Student: The target is a bacterial SET domain-containing protein: MPLDLVNSSDSHPVTDNASETARHPRYYHKLCPPFLNEPTRDKVQVIRTHDGKGEGLISLVDVAEGEVVFRFFGPVQSEQSLFTLQQAPGHYVSDPLVMGKVLHSCDPNMACDMSTLTFTARRDIKAGEFLTMDYETTEDELFRSFTCGCGAETCRGAIRGRAFRRP

The starting design is a 79-residue minibinder: MKIKDYNENDEFFIELRKHLGEEAYEKLKKKFKKKGYISKLEQSFYLIMVAIAQQAKEKGKEFDFEKQLKIIEDEVKKA

A model of the two together, with the target as the first chain:
Amino acid sequence: MPLDLVNSSDSHPVTDNASETARHPRYYHKLCPPFLNEPTRDKVQVIRTHDGKGEGLISLVDVAEGEVVFRFFGPVQSEQSLFTLQQAPGHYVSDPLVMGKVLHSCDPNMACDMSTLTFTARRDIKAGEFLTMDYETTEDELFRSFTCGCGAETCRGAIRGRAFRRP
Amino acid sequence: MKIKDYNENDEFFIELRKHLGEEAYEKLKKKFKKKGYISKLEQSFYLIMVAIAQQAKEKGKEFDFEKQLKIIEDEVKKA
């Protein structure tokens, strides 16, 4: 293991400044009505990764199997985009702040219910874990297909959407 | 919120102007005035837009106002 874990291209901490977190614990604007189980920076953190994944979410707390990890909020649009999840054909919830940064895994630690806009733990989640979902549980067709490198034994490789899955 | 009962000192409008800039603010103000009313839900969508703009500024990224406006307009049409 090399001792130099910091690359010159990533010279700032992976996490946000602690004083910034204390000032703005909510991801949604302070004038928005708060809601139960919304994501907060003391429980869920947006993080830039060194492995080329871009941005993702990590849990800062342990979450027991079956418990809500977070609920989210956003406008429903008619067209799919990078930071949407499908609620129904032609109905895509947009949240570039939090939900849209959930990464894919073929063996994820969260399940997403698009009727209640809720992420629930599929198994115990330890603090420090990336929060993941299976995009093919919501998306008929992905906005941008990709080859998955999640490392799961059940990894499906090519991820295009559930409409492209063969029985 | 009824728009003719509003003035530029309302915290909602202050946040729009501060974070979206003058050109976007003036466009939204004209749109809201023509519409006459903005529900609390619709206000929340614009406040999400403000948060996106704030995040873009913090990261040194461009904020695409017209793209975000279209998203909100599509949501409002469905209601």

How does it sit on the target?

Tutor: Every structure and binding effect here is a model's prediction, presumably a reasonable guess, but not a measurement. The binder lies mostly against target loops. From helix 1, Glu11 touches target Leu31 and Glu15 hydrogen-bonds to target His29. In helix 3, Leu47 meets target His29, Leu31 and Cys32, while Ser44, Phe45 and Ile48 gather at target Phe73. Farther along, Ala51 and Ile52 touch target Leu97, Gln55 hydrogen-bonds to target Lys101, and Lys59 forms a salt bridge with target Glu55. Helix 4 lays Ile71, Glu75 and Lys78 along the target's Pro75 to Gln77.

Student: With that design as the reference, what does p.Leu47Val do?

Tutor: This variant is predicted to bind far worse. Leucine rests against target His29, Leu31 and Cys32, whereas with valine the binder cannot be placed reliably. Valine is also hydrophobic, but its shorter, beta-branched shape probably fits this patch poorly.

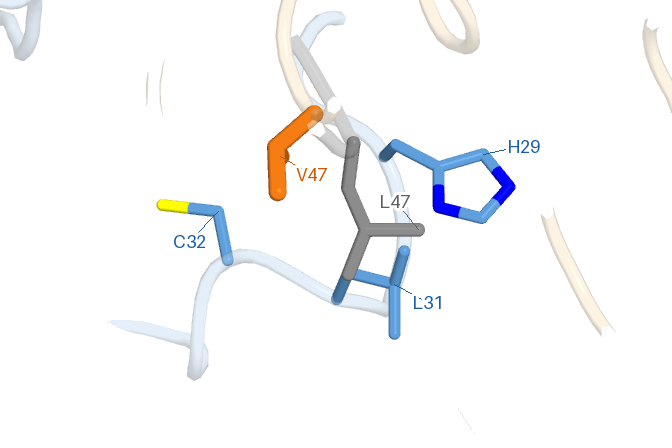
The p.Leu47Val replacement, with the old side chain gray, the new one orange, and target His29, Leu31 and Cys32 blue. Dashes in these pictures mark polar contacts in a single prediction; the text counts only contacts that most of the models share.

Student: What about p.Ser44Glu + p.Leu47Lys + p.Lys61Ser?

Tutor: The combination is predicted to be deleterious, and its binding mode is uncertain. It puts charges where Ser44 meets target Phe73 and Leu47 meets target Leu31, which may be costly on such nonpolar surfaces. Lys61, in a binder loop, has no stable contact to lose, but the effects cannot be separated.

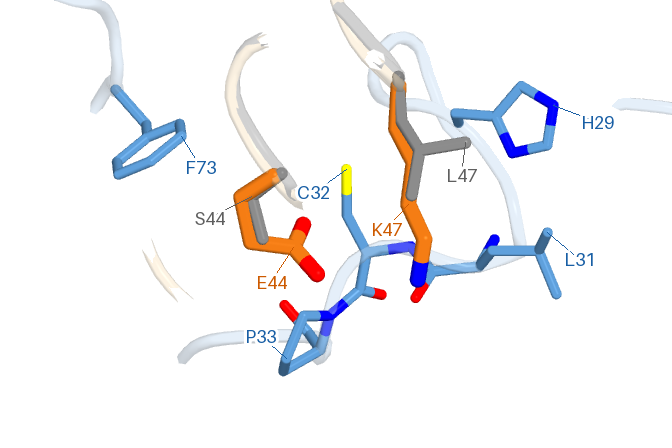
The p.Ser44Glu + p.Leu47Lys replacements laid onto the reference pose, near target His29, Leu31, Cys32 and Phe73.

Student: And p.Ile48Phe?

Tutor: It is predicted to bind better and becomes the reference. Isoleucine touches only target Phe73. Phenylalanine keeps that contact and reaches target Tyr28, Gly74, Pro75, Asp95, Pro96 and Leu97, so its broad ring seems to fill space between several loops.

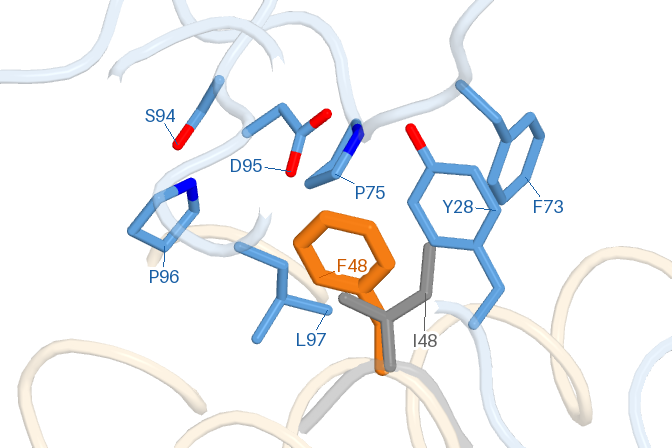
The p.Ile48Phe replacement among target Tyr28, Phe73, Pro75, Asp95, Pro96 and Leu97.

Student: How does p.Glu75Ser, in helix 4, fare?

Tutor: It is predicted to be strongly beneficial and is carried forward with Phe48. Like glutamate, serine touches target Pro75 and Val76 and hydrogen-bonds to the Val76 backbone. The gain appears next door, where binder Asp74 now meets target Gln77 and hydrogen-bonds to the side chain and backbone of target Ser78. A smaller, uncharged residue may let the helix settle against this loop.

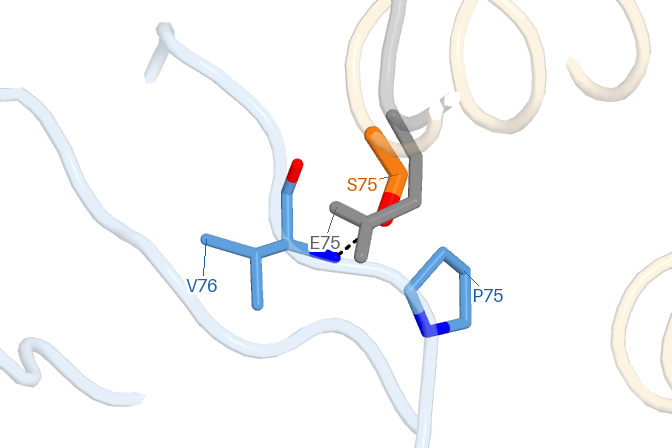
The p.Glu75Ser replacement beside target Pro75 and Val76.

Student: What happens with p.Lys78Asn in the same helix?

Tutor: It is predicted to be neutral, so the reference stays. Lysine by now lies against target Val76, Gln77, Ser78 and His91, with hydrogen bonds to Ser78 and the Gly90 backbone. Asparagine only bonds to the target's Val76 backbone, which suggests that the flexible lysine's wider contacts add little.

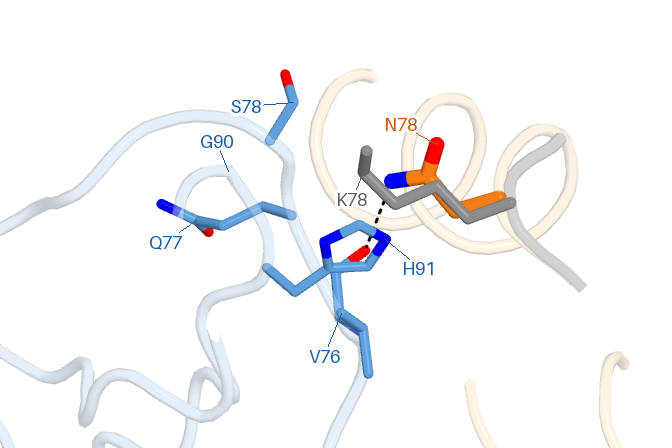
The p.Lys78Asn replacement with target Val76, Gln77, Ser78, Gly90 and His91.

Student: And p.Glu15Ser, over in helix 1?

Tutor: That variant is predicted to bind much worse. Glutamate hydrogen-bonds to target His29 and leans on both His29 and Leu31. With serine, no dependable arrangement emerges, plausibly because it is too short to span that gap.

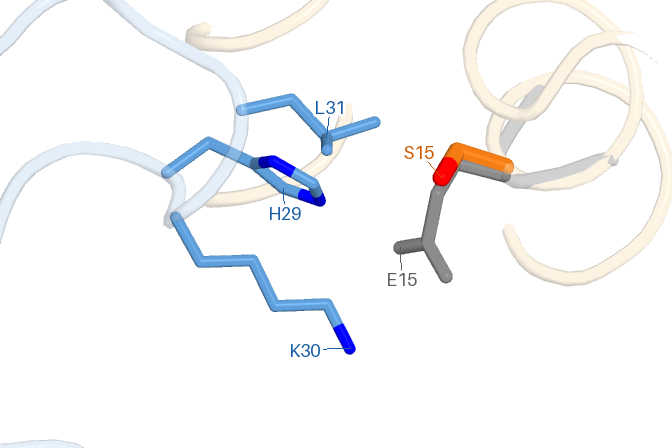
The p.Glu15Ser replacement laid onto the reference pose, by target His29, Lys30 and Leu31.

Student: What comes of p.Leu47Gln + p.Ile71Leu + p.Lys78Glu?

Tutor: Together they are predicted to be strongly deleterious, leaving the binder's placement unresolved. A polar amide replaces the leucine by target Leu31, the side chain against target Pro75 and Gln77 changes shape, and binder position 78 reverses charge. Losing Leu47 is a reasonable suspect, though this variant does not isolate it.

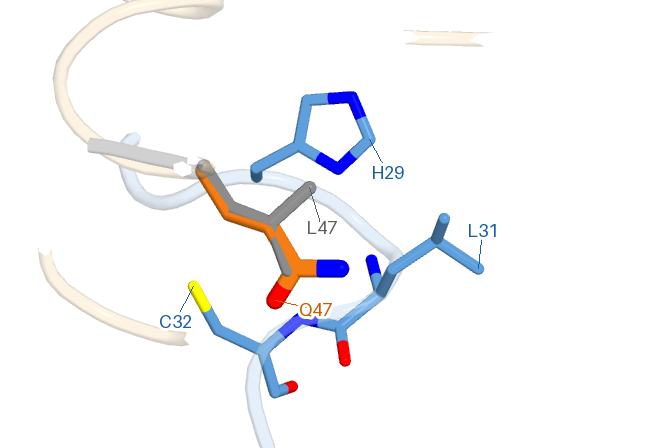
The p.Leu47Gln replacement laid onto the reference pose, by target His29, Leu31 and Cys32.

Student: How about p.Gln54Asn, in helix 3?

Tutor: It is predicted to bind worse. Glutamine only grazes target His29, and the shorter asparagine makes no lasting contact. So faint an interaction does not really explain the decline.

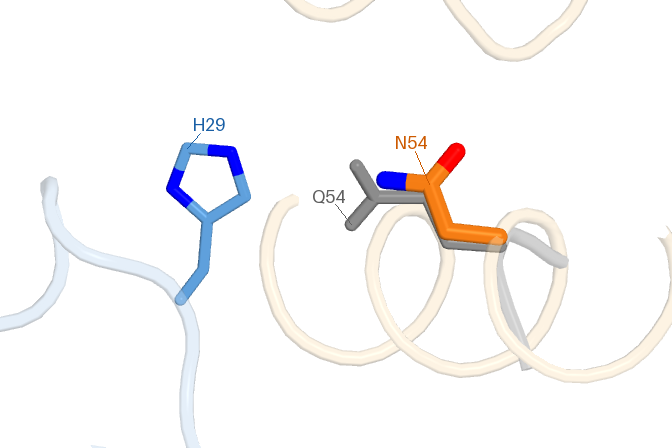
The p.Gln54Asn replacement near target His29.

Student: What does p.Val50Tyr + p.Ala51Val + p.Lys59Tyr do to that helix?

Tutor: This set is predicted to bind far worse, and the binder shifts. Tyr50 loses valine's contact with target His29, Val51 touches target Pro96 as well as Leu97, and Tyr59 trades the salt bridge to target Glu55 for contact with target Leu82 and Phe83. Binder Glu11 gains a salt bridge to target Lys30, but Leu47, Ile52 and Gln55 lose target Cys32, Leu97 and Lys101, respectively. The combined bulk may push the helix out of its seat.

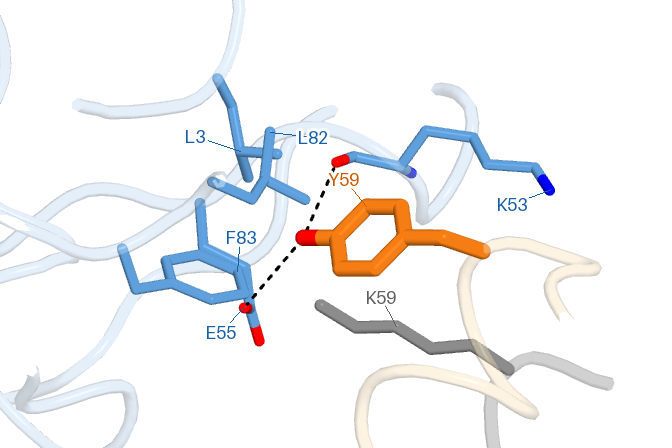
The p.Lys59Tyr replacement, with the old binder laid onto the new pose, near target Glu55, Leu82 and Phe83.

Student: And p.Leu47Trp?

Tutor: It is predicted to be highly deleterious. Tryptophan still meets target His29, Leu31 and Cys32, but binder Phe45 loses touch with target Phe73. The large ring perhaps disturbs neighboring packing. Taken with valine, this suggests a site suited to leucine's particular size and shape.

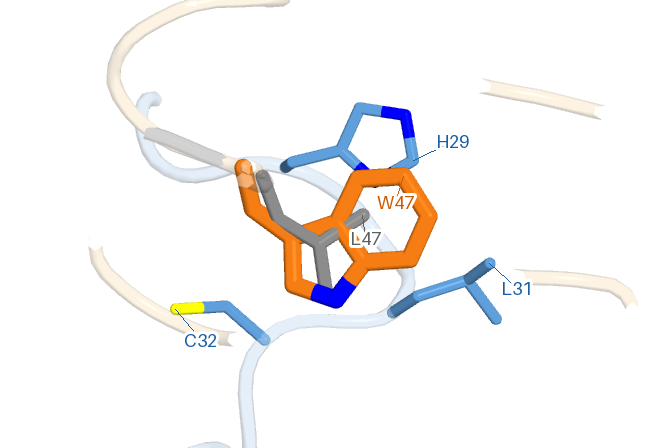
The p.Leu47Trp replacement against target His29, Leu31 and Cys32.

Student: What about p.Ser44Arg + p.Phe45Leu + p.Lys78Asn?

Tutor: This variant is predicted to bind better, and all three replacements enter the reference. Arg44 touches target Phe73, as serine does. Leu45 keeps target Phe73 and Pro75 but gives up Gly74, Asn78 merely brushes target Ser78, and binder Gln55 loses its hydrogen bond to target Lys101. These contacts do not account for the gain. Since p.Lys78Asn alone is predicted to be neutral, the helix 3 pair may be responsible, but neither can be singled out.

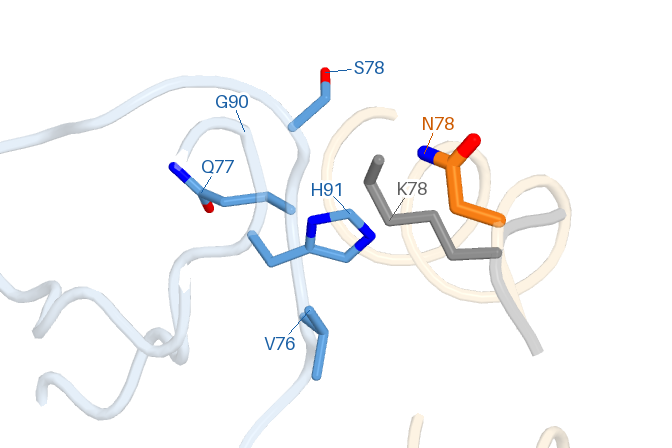
The p.Lys78Asn replacement beside target Val76, Gln77, Ser78, Gly90 and His91.

Student: How does p.Asp74Gln compare with that reference?

Tutor: It is predicted to bind about equally well and is not kept. Glutamine retains the hydrogen bond to the backbone of target Ser78, but loses aspartate's bond to that side chain and its packing against target Gln77 and Ser78. A new bond between the backbones of binder Ser75 and target Val76 may compensate.

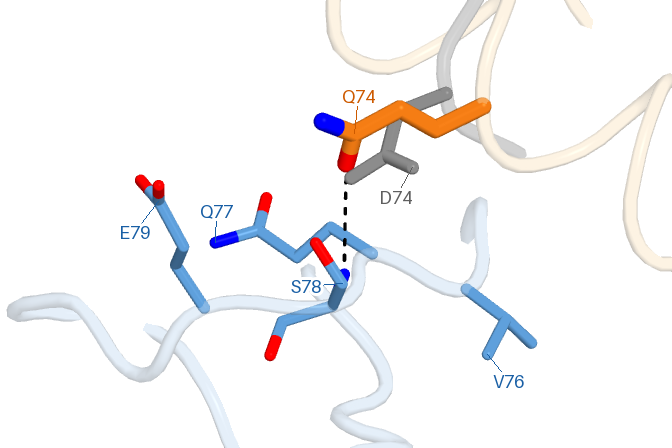
The p.Asp74Gln replacement alongside target Val76, Gln77, Ser78 and Glu79.

Student: And p.Leu47Phe + p.Phe48Leu + p.Ile71Val?

Tutor: It is predicted to bind much worse. Phe47 and Val71 keep their predecessors' partners, but Leu48 holds only target Tyr28, Pro75 and Leu97. Binder Asp74 also lets go of target Gln77 and Ser78, although Gln55 regains its bond to target Lys101. Thinner central packing and a looser helix 4 could both contribute, as could the ring at position 47.

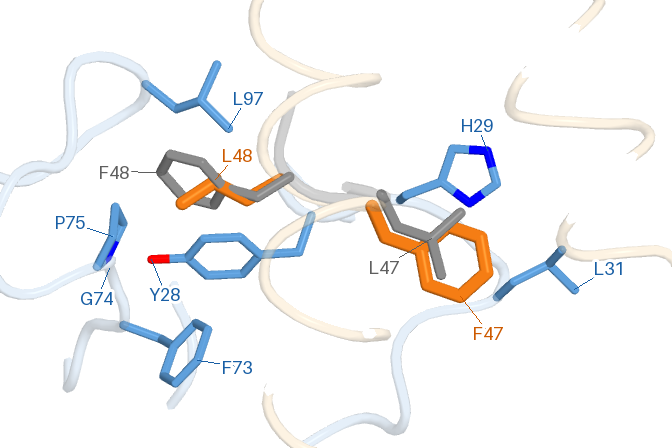
The p.Leu47Phe + p.Phe48Leu replacements among target Tyr28, His29, Leu31, Phe73, Pro75 and Leu97.

Student: What is the effect of p.Glu58Arg, in helix 3?

Tutor: It is predicted to be neutral, and Glu58 stays. Glutamate sits near target Glu20, while arginine sits near target Arg41, so reversing the charge apparently exchanges one repulsion for another.

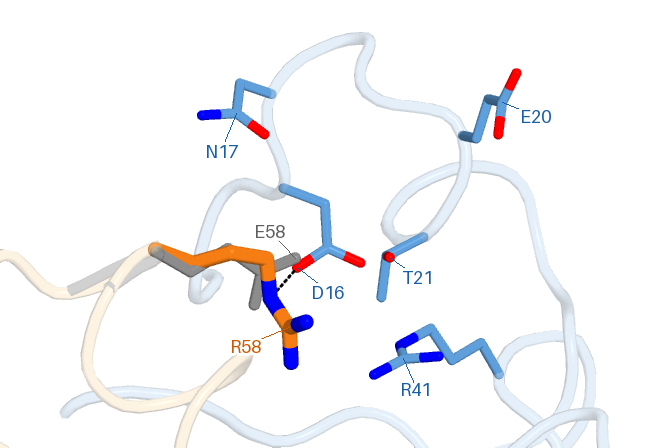
The p.Glu58Arg replacement near target Asp16, Glu20 and Arg41.

Student: What about p.Leu47His + p.Phe48Trp + p.Ile71Phe?

Tutor: The set is predicted to be severely deleterious, with no trustworthy binding mode. It puts a polar ring by target Leu31, a larger ring in the space beside target Phe73, and more bulk by target Pro75 and Gln77. Crowding is plausible, but the blame cannot be divided.

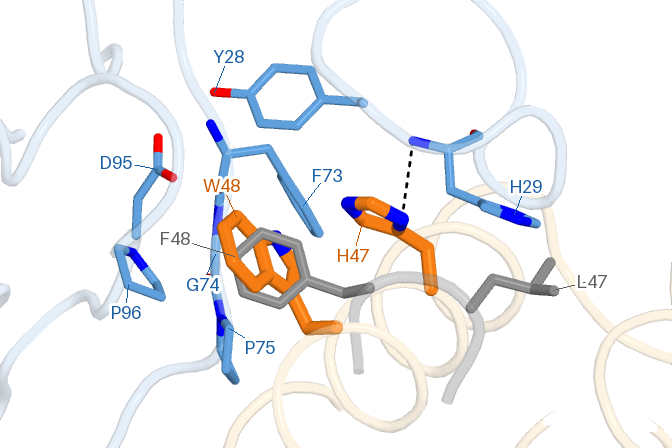
The p.Leu47His + p.Phe48Trp replacements laid onto the reference pose, near target Tyr28, His29, Phe73, Pro75 and Pro96.

Student: Which design ranks highest overall?

Tutor: The one carrying p.Ser44Arg + p.Phe45Leu + p.Ile48Phe + p.Glu75Ser + p.Lys78Asn. It is predicted to bind far better than the start, with a confidently modelled interface. Its sequence is: MKIKDYNENDEFFIELRKHLGEEAYEKLKKKFKKKGYISKLEQRLYLFMVAIAQQAKEKGKEFDFEKQLKIIEDSVKNA

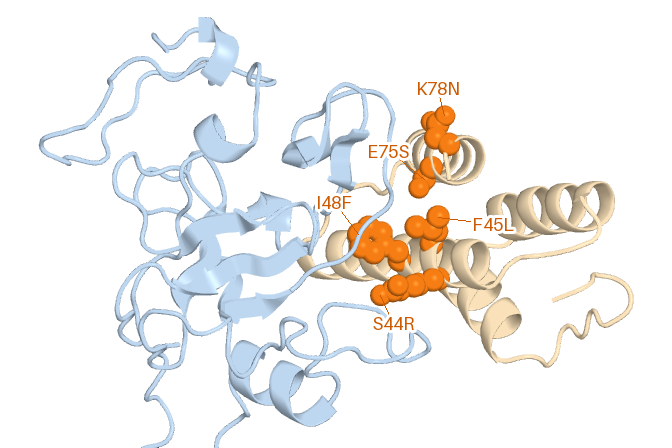
The whole final complex, with the target pale blue, the binder pale orange and the side chains that differ from the start as orange spheres.

Student: So what does this target want from a binder?

Tutor: The predictions favor a closely fitted hydrophobic center on helix 3: leucine at 47 against target His29, Leu31 and Cys32, and phenylalanine at 48 among target Tyr28, Phe73, Pro75 and Leu97. On one flank they favor glutamate at 15, long enough to hydrogen-bond to target His29. On the other they favor a small serine at 75 by target Val76, with aspartate or glutamine at 74 bonding to the backbone of target Ser78. Arg44 and Leu45 are supported only in combination, Gln54 is preferred to asparagine, and binder positions 58 and 78 tolerate the single replacements tried. The predictions argue against shrinking or enlarging Leu47 and against shortening Glu15. More tentatively, since the evidence comes from combined replacements, they disfavor polar residues at 47, leucine or tryptophan at 48, and added bulk across 50, 51 and 59.